Biochemist: The target is the manganese transport regulator from Bacillaceae, and the binder is a 65-residue minibinder.

Target: MVTAVAKQYLKNMYIIVNPTNQVIPSQLANTLSVNPSNVSKMTRKLAKHGWIEYEHYGKMYLTKKGKQLGQTLVKNHEVLEQFLKMIGVEDAYIVKELYEIEFHISPYLIKQIEILNQYFSQDELRLQSFYQFRNNTIPPLL

Starting binder: MRRLTPEELERWERFIRILEEFAEFMEELIRRSGDASEADRRLLGILKRLIEEHKRAYEAAKRRQ

Computed backbone of the complex, before any changes:
């Protein structure tokens, strides 16, 4: 079972991967706001389970399955973010709620949310009207 | 806030109904799944709370007509 913290690492590795497919530990530490020893510990675990290849001099690469999971996690984040915005969750709370949800949401449910998002995105006027009304009428959820 | 047209109110009401149907779907999925996660349940909770807020705001906007 891949933990939420491990998934957070893989997602962010996928986001910052450049054309060379290398992940630099200091970039990852900055992106995640964690110290270098935490990066070293987590990347050793990720390598042990085949999510990354841990190379000489601290360089590392996402494996095929690491890239696939990272891509899925990025997509899940985007799907959930769109949904939470659509139903009226305040931007400040979207970040908090995504962290609690995005790494463990079931694959079937995320797919159904994606379909719902697509249905409402086809009605641009409805979305614009909803956002305007929400901002002027509905108090912050939290 | 400006008054909403009857058409805008109808679209908002339909949006709320679709969210209610989706929440019922999520409840059934979670009940039947056997392996529903805490994330699934948390999202359902958020959705239910927002539906209630939408219903209250909709009724207030409707009364202003």
């Amino acid at each position: 079972m891949v933990t939420a913290v491990a998934k957070q690492y893989l997602k962010n590795m996928y986001i910052i991967v450049n054309p060379t497919n290398q992940v630099i530990p200091s970039q990852l530490a900055n992106t995640l706001s964690v110290n270098p020893s935490n990066v070293s510990k987590m990347t050793r675990k990720l390598a042990k389970h085949g999510w990354i290849e841990y190379e000489h001099y601290g360089k590392m690469y996402l494996t095929k399955k690491g890239k696939q999971l990272g891509q899925t996690l990025v997509k899940n984040h985007e799907v959930l973010e769109q949904f939470l915005k659509m139903i009226g969750v305040e931007d400040a709370y979207i970040v908090k709620e995504l962290y609690e949800i995005e790494f463990h949401i079931s694959p079937y449910l995320i797919k159904q949310i994606e379909i719902l998002n697509q249905y409402f995105s086809q009605d641009e006027l409805r979305l614009q009207s909803f956002y305007q009304f929400r901002n002027n009428t509905i108090p912050p959820l939290l | 806030m400006r008054r909403l047209t009857p058409e805008e109110l109808e679209r908002w009401e339909r949006f709320i109904r679709i969210l209610e149907e989706f929440a019922e779907f999520m409840e059934e999925l979670i009940r039947r799944s056997g392996d529903a996660s805490e994330a699934d349940r948390r999202l359902l909770g958020i959705l239910k709370r927002l539906i209630e807020e939408h219903k209250r705001a909709y009724e207030a906007a409707k009364r202003r007509q």

What is the site like?

Structural biologist: It is mostly helical, with hydrophobic target residues such as F83, I87, L109 and F120 alongside the charged E97 and R126. The binder lays two helices across it. All structures and binding outcomes here are model predictions, not assay measurements.

Biochemist: The first step makes the binder substitutions R42N/L50F. What happens?

Structural biologist: On helix 2, R42 forms a salt bridge with target E97 and touches E100 and I101, while L50 rests against target I87, G88, V89 and L141. Predicted affinity falls sharply. N42 keeps only I101, and F50 loses L141. The missing bridge or the bulkier ring could be responsible.

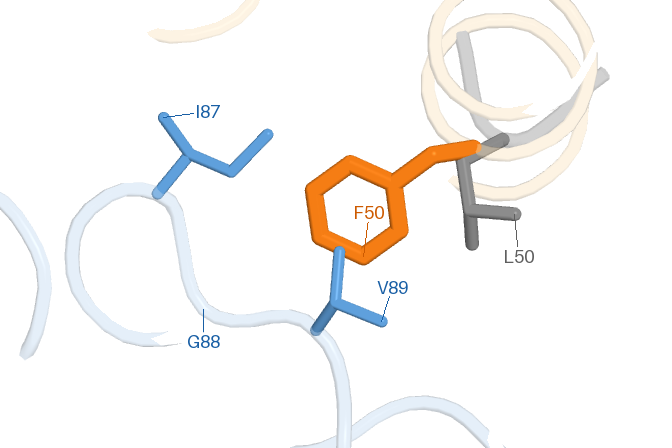
L50F overlaid near target I87, G88 and V89, with the old side chain gray, the new orange and target residues blue. Each close-up shows one of several predicted models, with close polar atoms joined by dashes; the discussion ignores those that don't recur across predictions.

Biochemist: Back on the starting design, what about M26Y/I46P?

Structural biologist: M26 on helix 1 meets target L109, and I46 on helix 2 meets target E97. The variant scores far below the start, and the model cannot place it reliably. Proline probably disrupts the helix, though the tyrosine may also contribute.

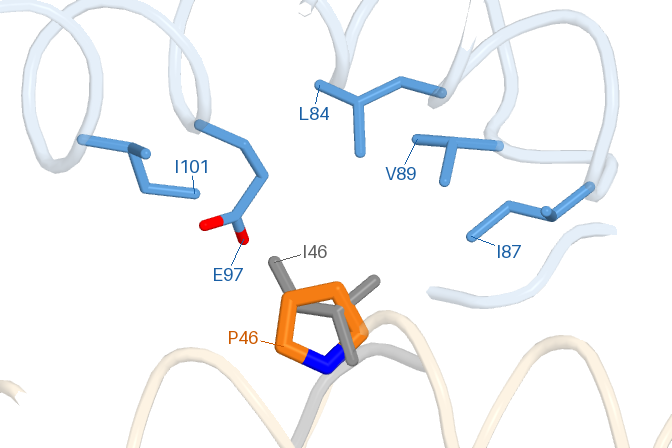
I46P laid onto the earlier pose, near target I87, E97 and I101.

Biochemist: And R11D?

Structural biologist: R11, on helix 1, sits near target R126, another positive charge. Predicted affinity rises, and this becomes the current lead. D11 has no stable target contact in this structure, so the likely benefit is a friendlier charge near R126.

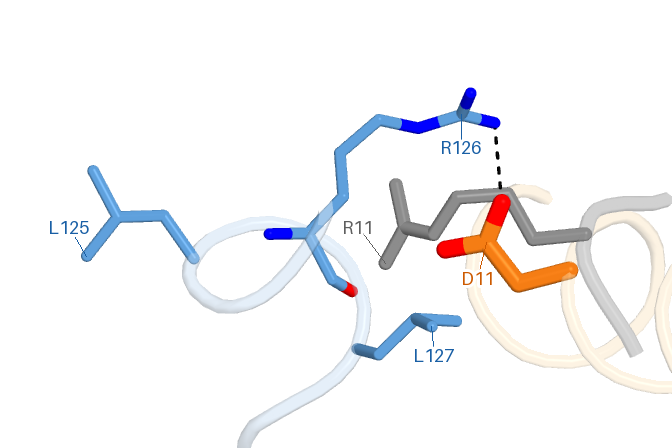
R11D beside target L125, R126 and L127.

Biochemist: What does W12Y/R64L do on top of that?

Structural biologist: W12 on helix 1 lies against target F133 and I138; R64 on helix 2 has no lasting partner on the target. The result is a better predicted binder, so both substitutions join R11D in the current lead. Y12 meets target F130 instead, while L64 stays unengaged. The smaller ring may fit better, but neither change is tested alone.

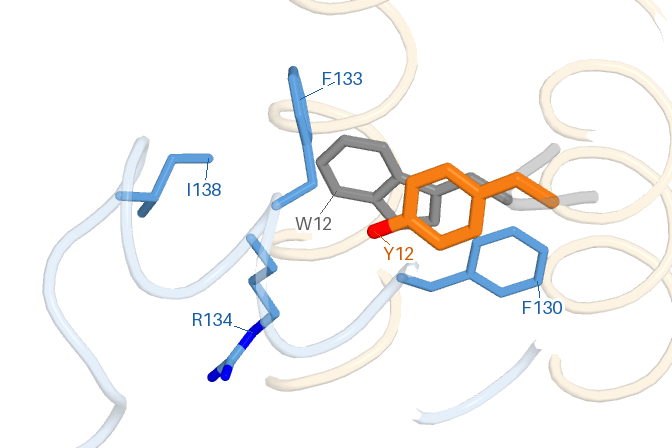
W12Y among target F130, F133 and I138.

Biochemist: How does L50A fare?

Structural biologist: L50 covers target I87, G88, V89 and L141. The variant scores level with the current lead and is not kept. Alanine reaches only I87, suggesting that the rest of leucine's packing is dispensable.

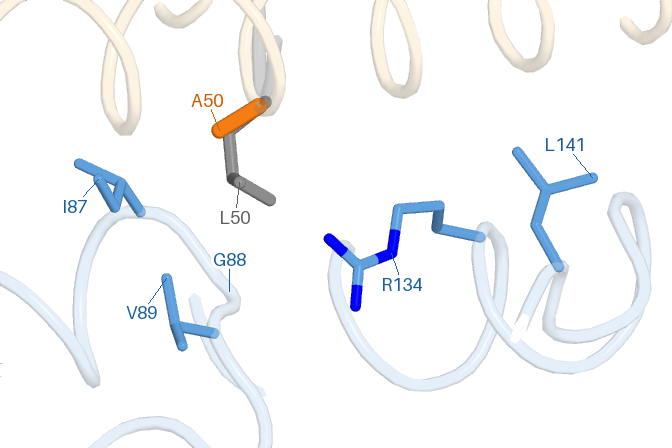
L50A near target I87, G88, V89 and L141.

Biochemist: What about R2F/S37T?

Structural biologist: Both sit in binder loops. R2 grazes target F133, and S37 hydrogen-bonds to the backbone of target H104. Predicted affinity holds steady, so the current lead stands. F2 meets target Q132, T37 preserves the bond, and binder E8 gains a hydrogen bond to target S129. The additions apparently count for little.

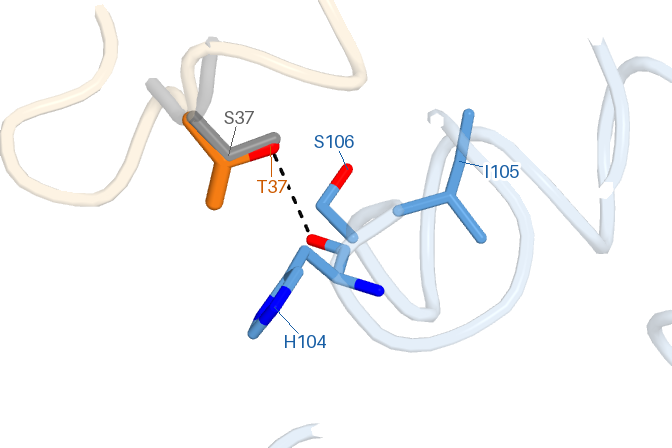
S37T beside target H104, I105 and S106.

Biochemist: The next step is H54N. What does the histidine do?

Structural biologist: From helix 2, H54 hydrogen-bonds to the backbone of target I87. The variant is about as likely to bind, by the model, and is not adopted. N54 keeps that bond and adds another to target R134. Its amide can donate a hydrogen bond much as the histidine ring does, which probably lets it stand in.

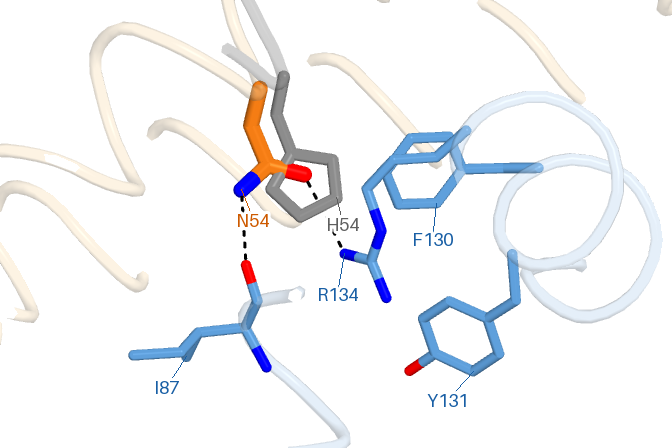
H54N near target I87, F130, Y131 and R134.

Biochemist: And S37T by itself?

Structural biologist: Again the serine starts out bonded to target H104. The variant scores about the same as the current lead and is set aside. Threonine makes the same backbone bond, probably because it also carries a hydroxyl.

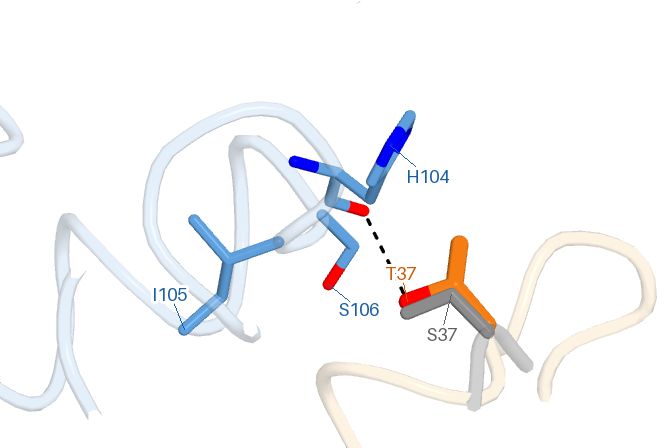
S37T alone, next to target H104, I105 and S106.

Biochemist: What does L4F do?

Structural biologist: L4, in the binder's opening loop, touches target F133. Predicted affinity is essentially unchanged, and leucine stays. F4 finds no lasting partner, which suggests this contact matters little.

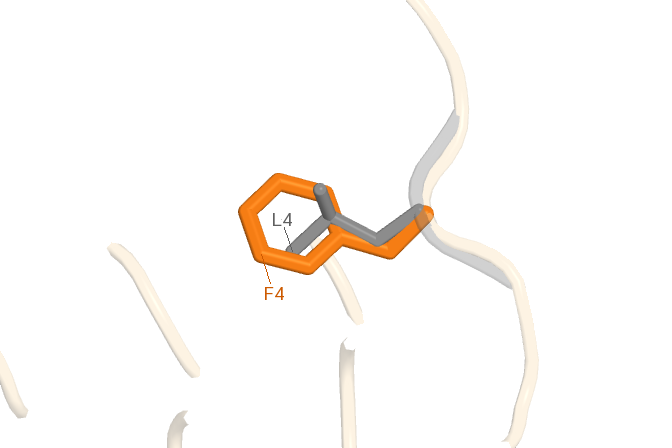
L4F overlaid, with no target residue close enough to draw.

Biochemist: How about D11V/A57S?

Structural biologist: In the current lead, D11 now forms a salt bridge with target R126 and leans on F130, while A57 on helix 2 touches target F133. This is a much poorer predicted binder. V11 only brushes R126, and S57 has no persistent target contact. Losing the bridge is a plausible cause, though the polar serine could share the blame.

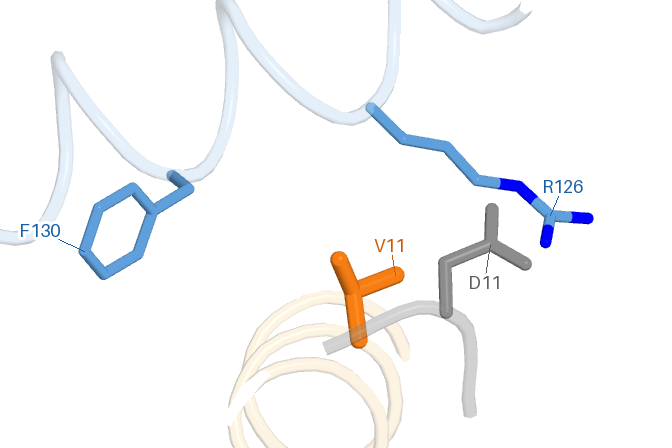
D11V beside target R126 and F130.

Biochemist: And with a different pairing, D11V/R56S?

Structural biologist: D11 starts with the same bridge, and R56 on helix 2 does not engage the target. Predicted affinity again falls steeply, so aspartate stays. V11 rests against target R126 but cannot pair with its charge, and S56 remains free. The shared valine is the likeliest cause of both drops, suggesting that this position needs the acid, although it is never tested alone.

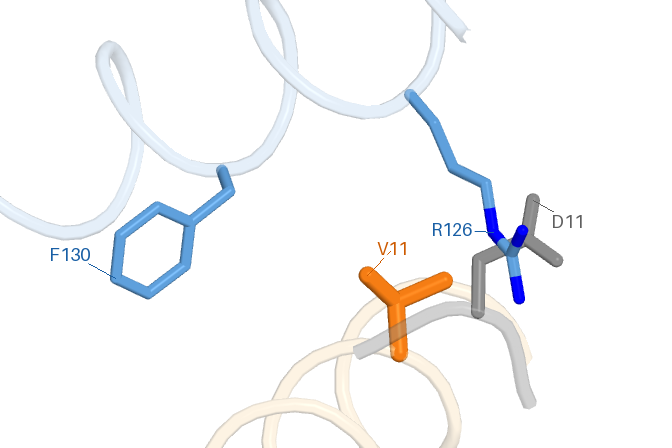
D11V in this pairing, with target R126 and F130.

Biochemist: What happens with H54L?

Structural biologist: This replaces the histidine bonded to the backbone of target I87. The variant is far less likely to bind, by the model, and is dropped. No dependable pose emerges. Leucine's side chain cannot hydrogen-bond, and since asparagine is tolerated, that bond seems to be what matters.

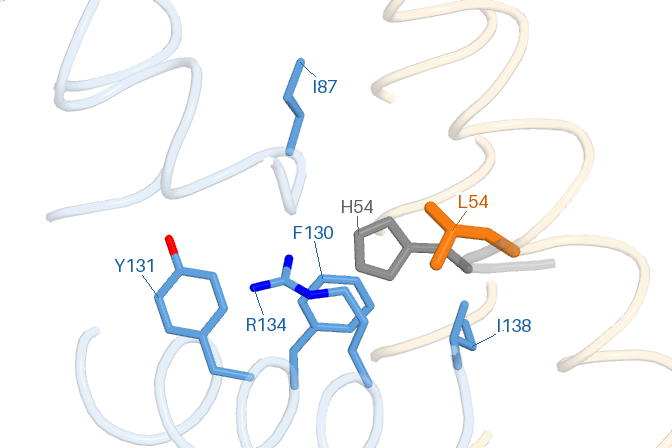
H54L near target I87, F130 and R134.

Biochemist: What of R49Y/H54E?

Structural biologist: R49 on helix 2 has no regular target contact in the current lead, and H54 holds its bond to target I87. The pair scores far below that design. Y49 skims target L141, and E54 gains a salt bridge with target R134 but loses the backbone bond. Charged glutamate cannot donate a hydrogen bond, which fits the pattern at this position, though an effect of tyrosine cannot be excluded.

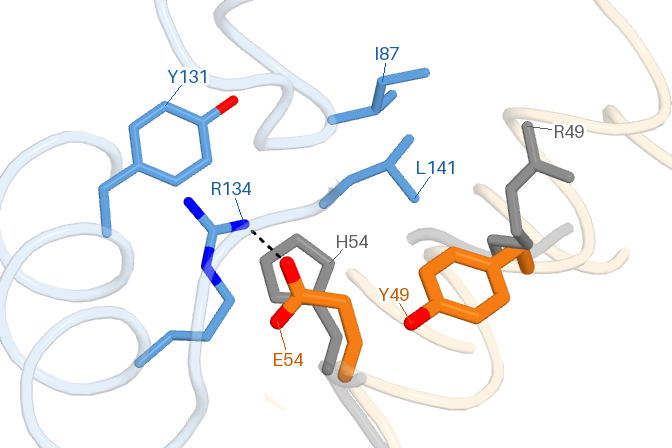
R49Y/H54E with target I87, Y131, R134 and L141.

Biochemist: How does A60I compare?

Structural biologist: A60, late in helix 2, has no sustained contact with the target. Predicted affinity stays about level, and alanine is retained. I60 reaches target T137 and I138, but packing at this edge of the site appears to add little.

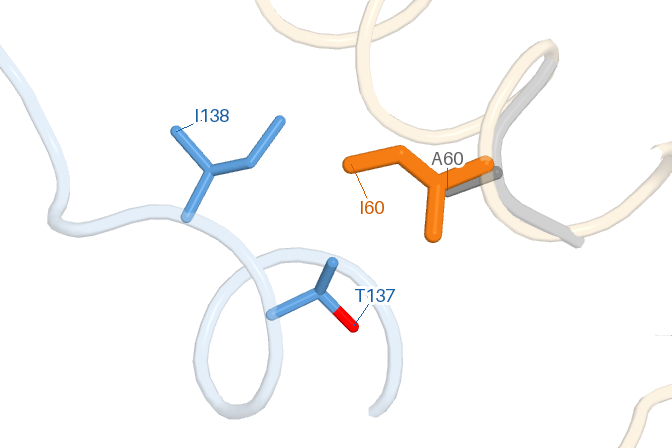
A60I beside target T137 and I138.

Biochemist: And L43F?

Structural biologist: L43 on helix 2 nestles against target F83 and I101. The variant is a far poorer predicted binder and is discarded. Its placement is too uncertain to read contacts from. Both side chains are hydrophobic, so the larger, rigid ring probably overfills the space.

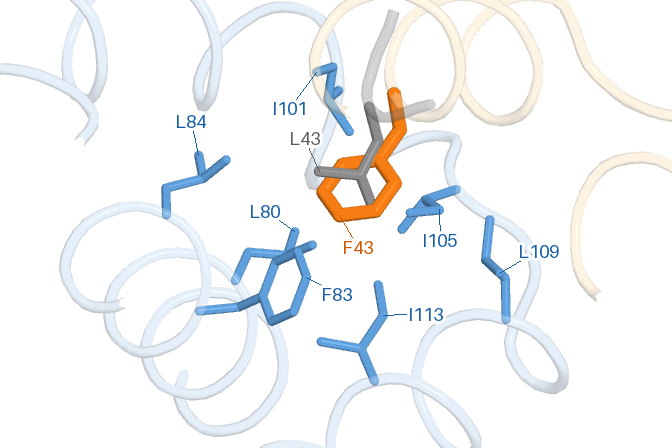
L43F among target L80, F83, I101 and I105.

Biochemist: What does I18T change?

Structural biologist: I18 on helix 1 lies against target Y119 and F120. The variant scores on a par with the current lead, which stays. T18 loses Y119 but keeps F120, so threonine's methyl group may supply enough packing.

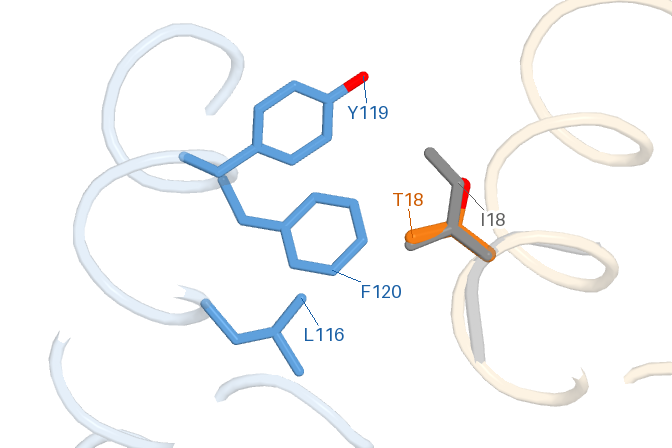
I18T near target L116, Y119 and F120.

Biochemist: What about E53Y?

Structural biologist: E53 on helix 2 touches target L141. Predicted affinity hardly moves, and the substitution is not carried forward. Y53 spreads over target R134 and I138 through L141, hydrogen-bonding to N135 and the backbones of I138 and P139. The contacts do not explain why so much added interaction brings no gain.

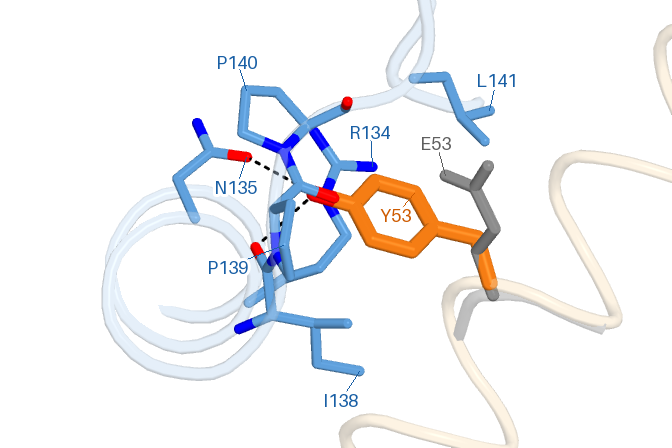
E53Y with target R134, N135, I138, P139 and L141.

Biochemist: How does F22L/R42N turn out?

Structural biologist: F22 on helix 1 sits among target F83, Q112, I113 and L116, and R42 bridges to target E97. Predicted affinity falls a long way, so neither change is kept. The model settles on no reliable arrangement. Leucine may underfill the pocket, and asparagine cannot form the bridge. Both variants containing R42N fare badly, but neither isolates it.

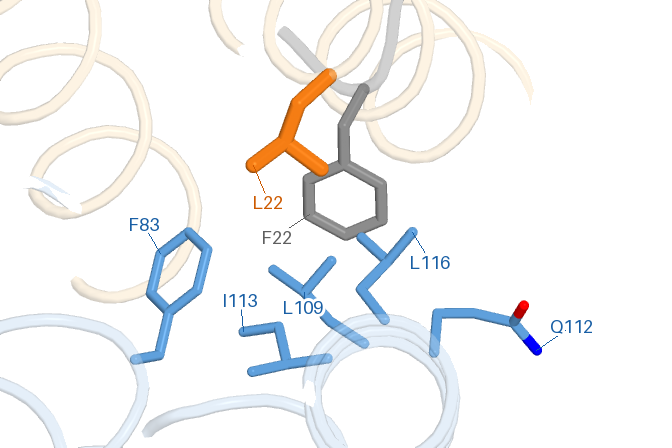
F22L among target F83, Q112, I113 and L116.

Biochemist: And L4E/L29E?

Structural biologist: L4 touches target F133, and L29 on helix 1 meets target Y108 and L109. The variant is a comparable predicted binder, leaving the current lead in place. E4 still touches F133, and E29 keeps Y108 but loses L109. These positions are probably exposed enough for glutamate to pack with its stem while its charge stays in water.

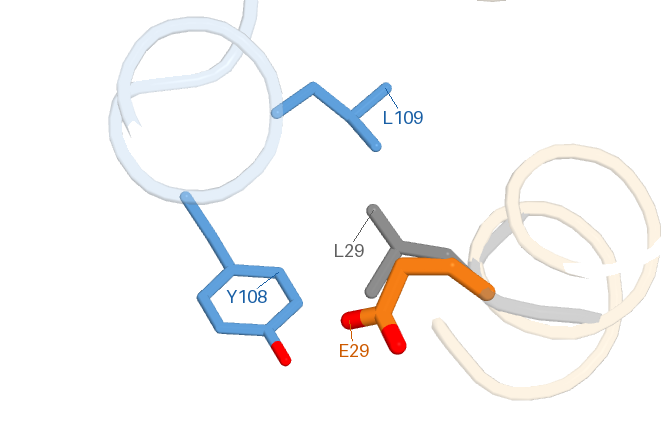
L29E beside target Y108 and L109.

Biochemist: Which design comes out best overall?

Structural biologist: The one carrying R11D/W12Y/R64L. It scores above the start, and the model is confident in its interface.

Final binder: MRRLTPEELEDYERFIRILEEFAEFMEELIRRSGDASEADRRLLGILKRLIEEHKRAYEAAKRLQ

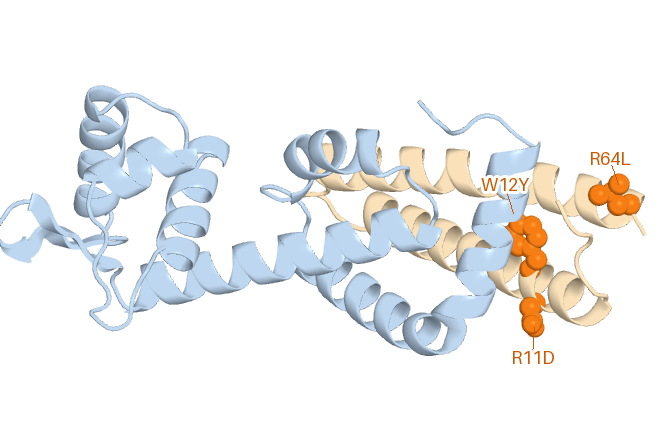
The whole final complex, with the target pale blue, the binder pale orange and the R11D/W12Y/R64L side chains as orange spheres.

Biochemist: So what does this target want from a binder?

Structural biologist: The predictions favor a fitted hydrophobic core with matched polar groups around it. Binder F15, L19, F22, M26, L43 and L47 cover the nonpolar surface around target F83, I87, L109 and F120. Leucine suits position 43, and the ring at 22 may matter, but 15, 19 and 47 are untested, as is binder D40, which bonds to target S106.

Around that core, the model prefers an acid at binder position 11, facing target R126, and a hydrogen-bond donor at 54, histidine or asparagine, for the backbone of target I87. Arginine at 42, opposite target E97, and tyrosine at 12 also look favorable, though the evidence comes from paired substitutions. Serine or threonine serves at 37.

Binder positions 4, 18 and 29 tolerate the changes tried, and 50 accepts alanine, while extra contacts from 53 or 60 bring no predicted gain. The predictions argue against a bulky ring at 43 or losing the donor at 54 and, less directly, against removing the charges at 11 and 42 or putting proline inside helix 2.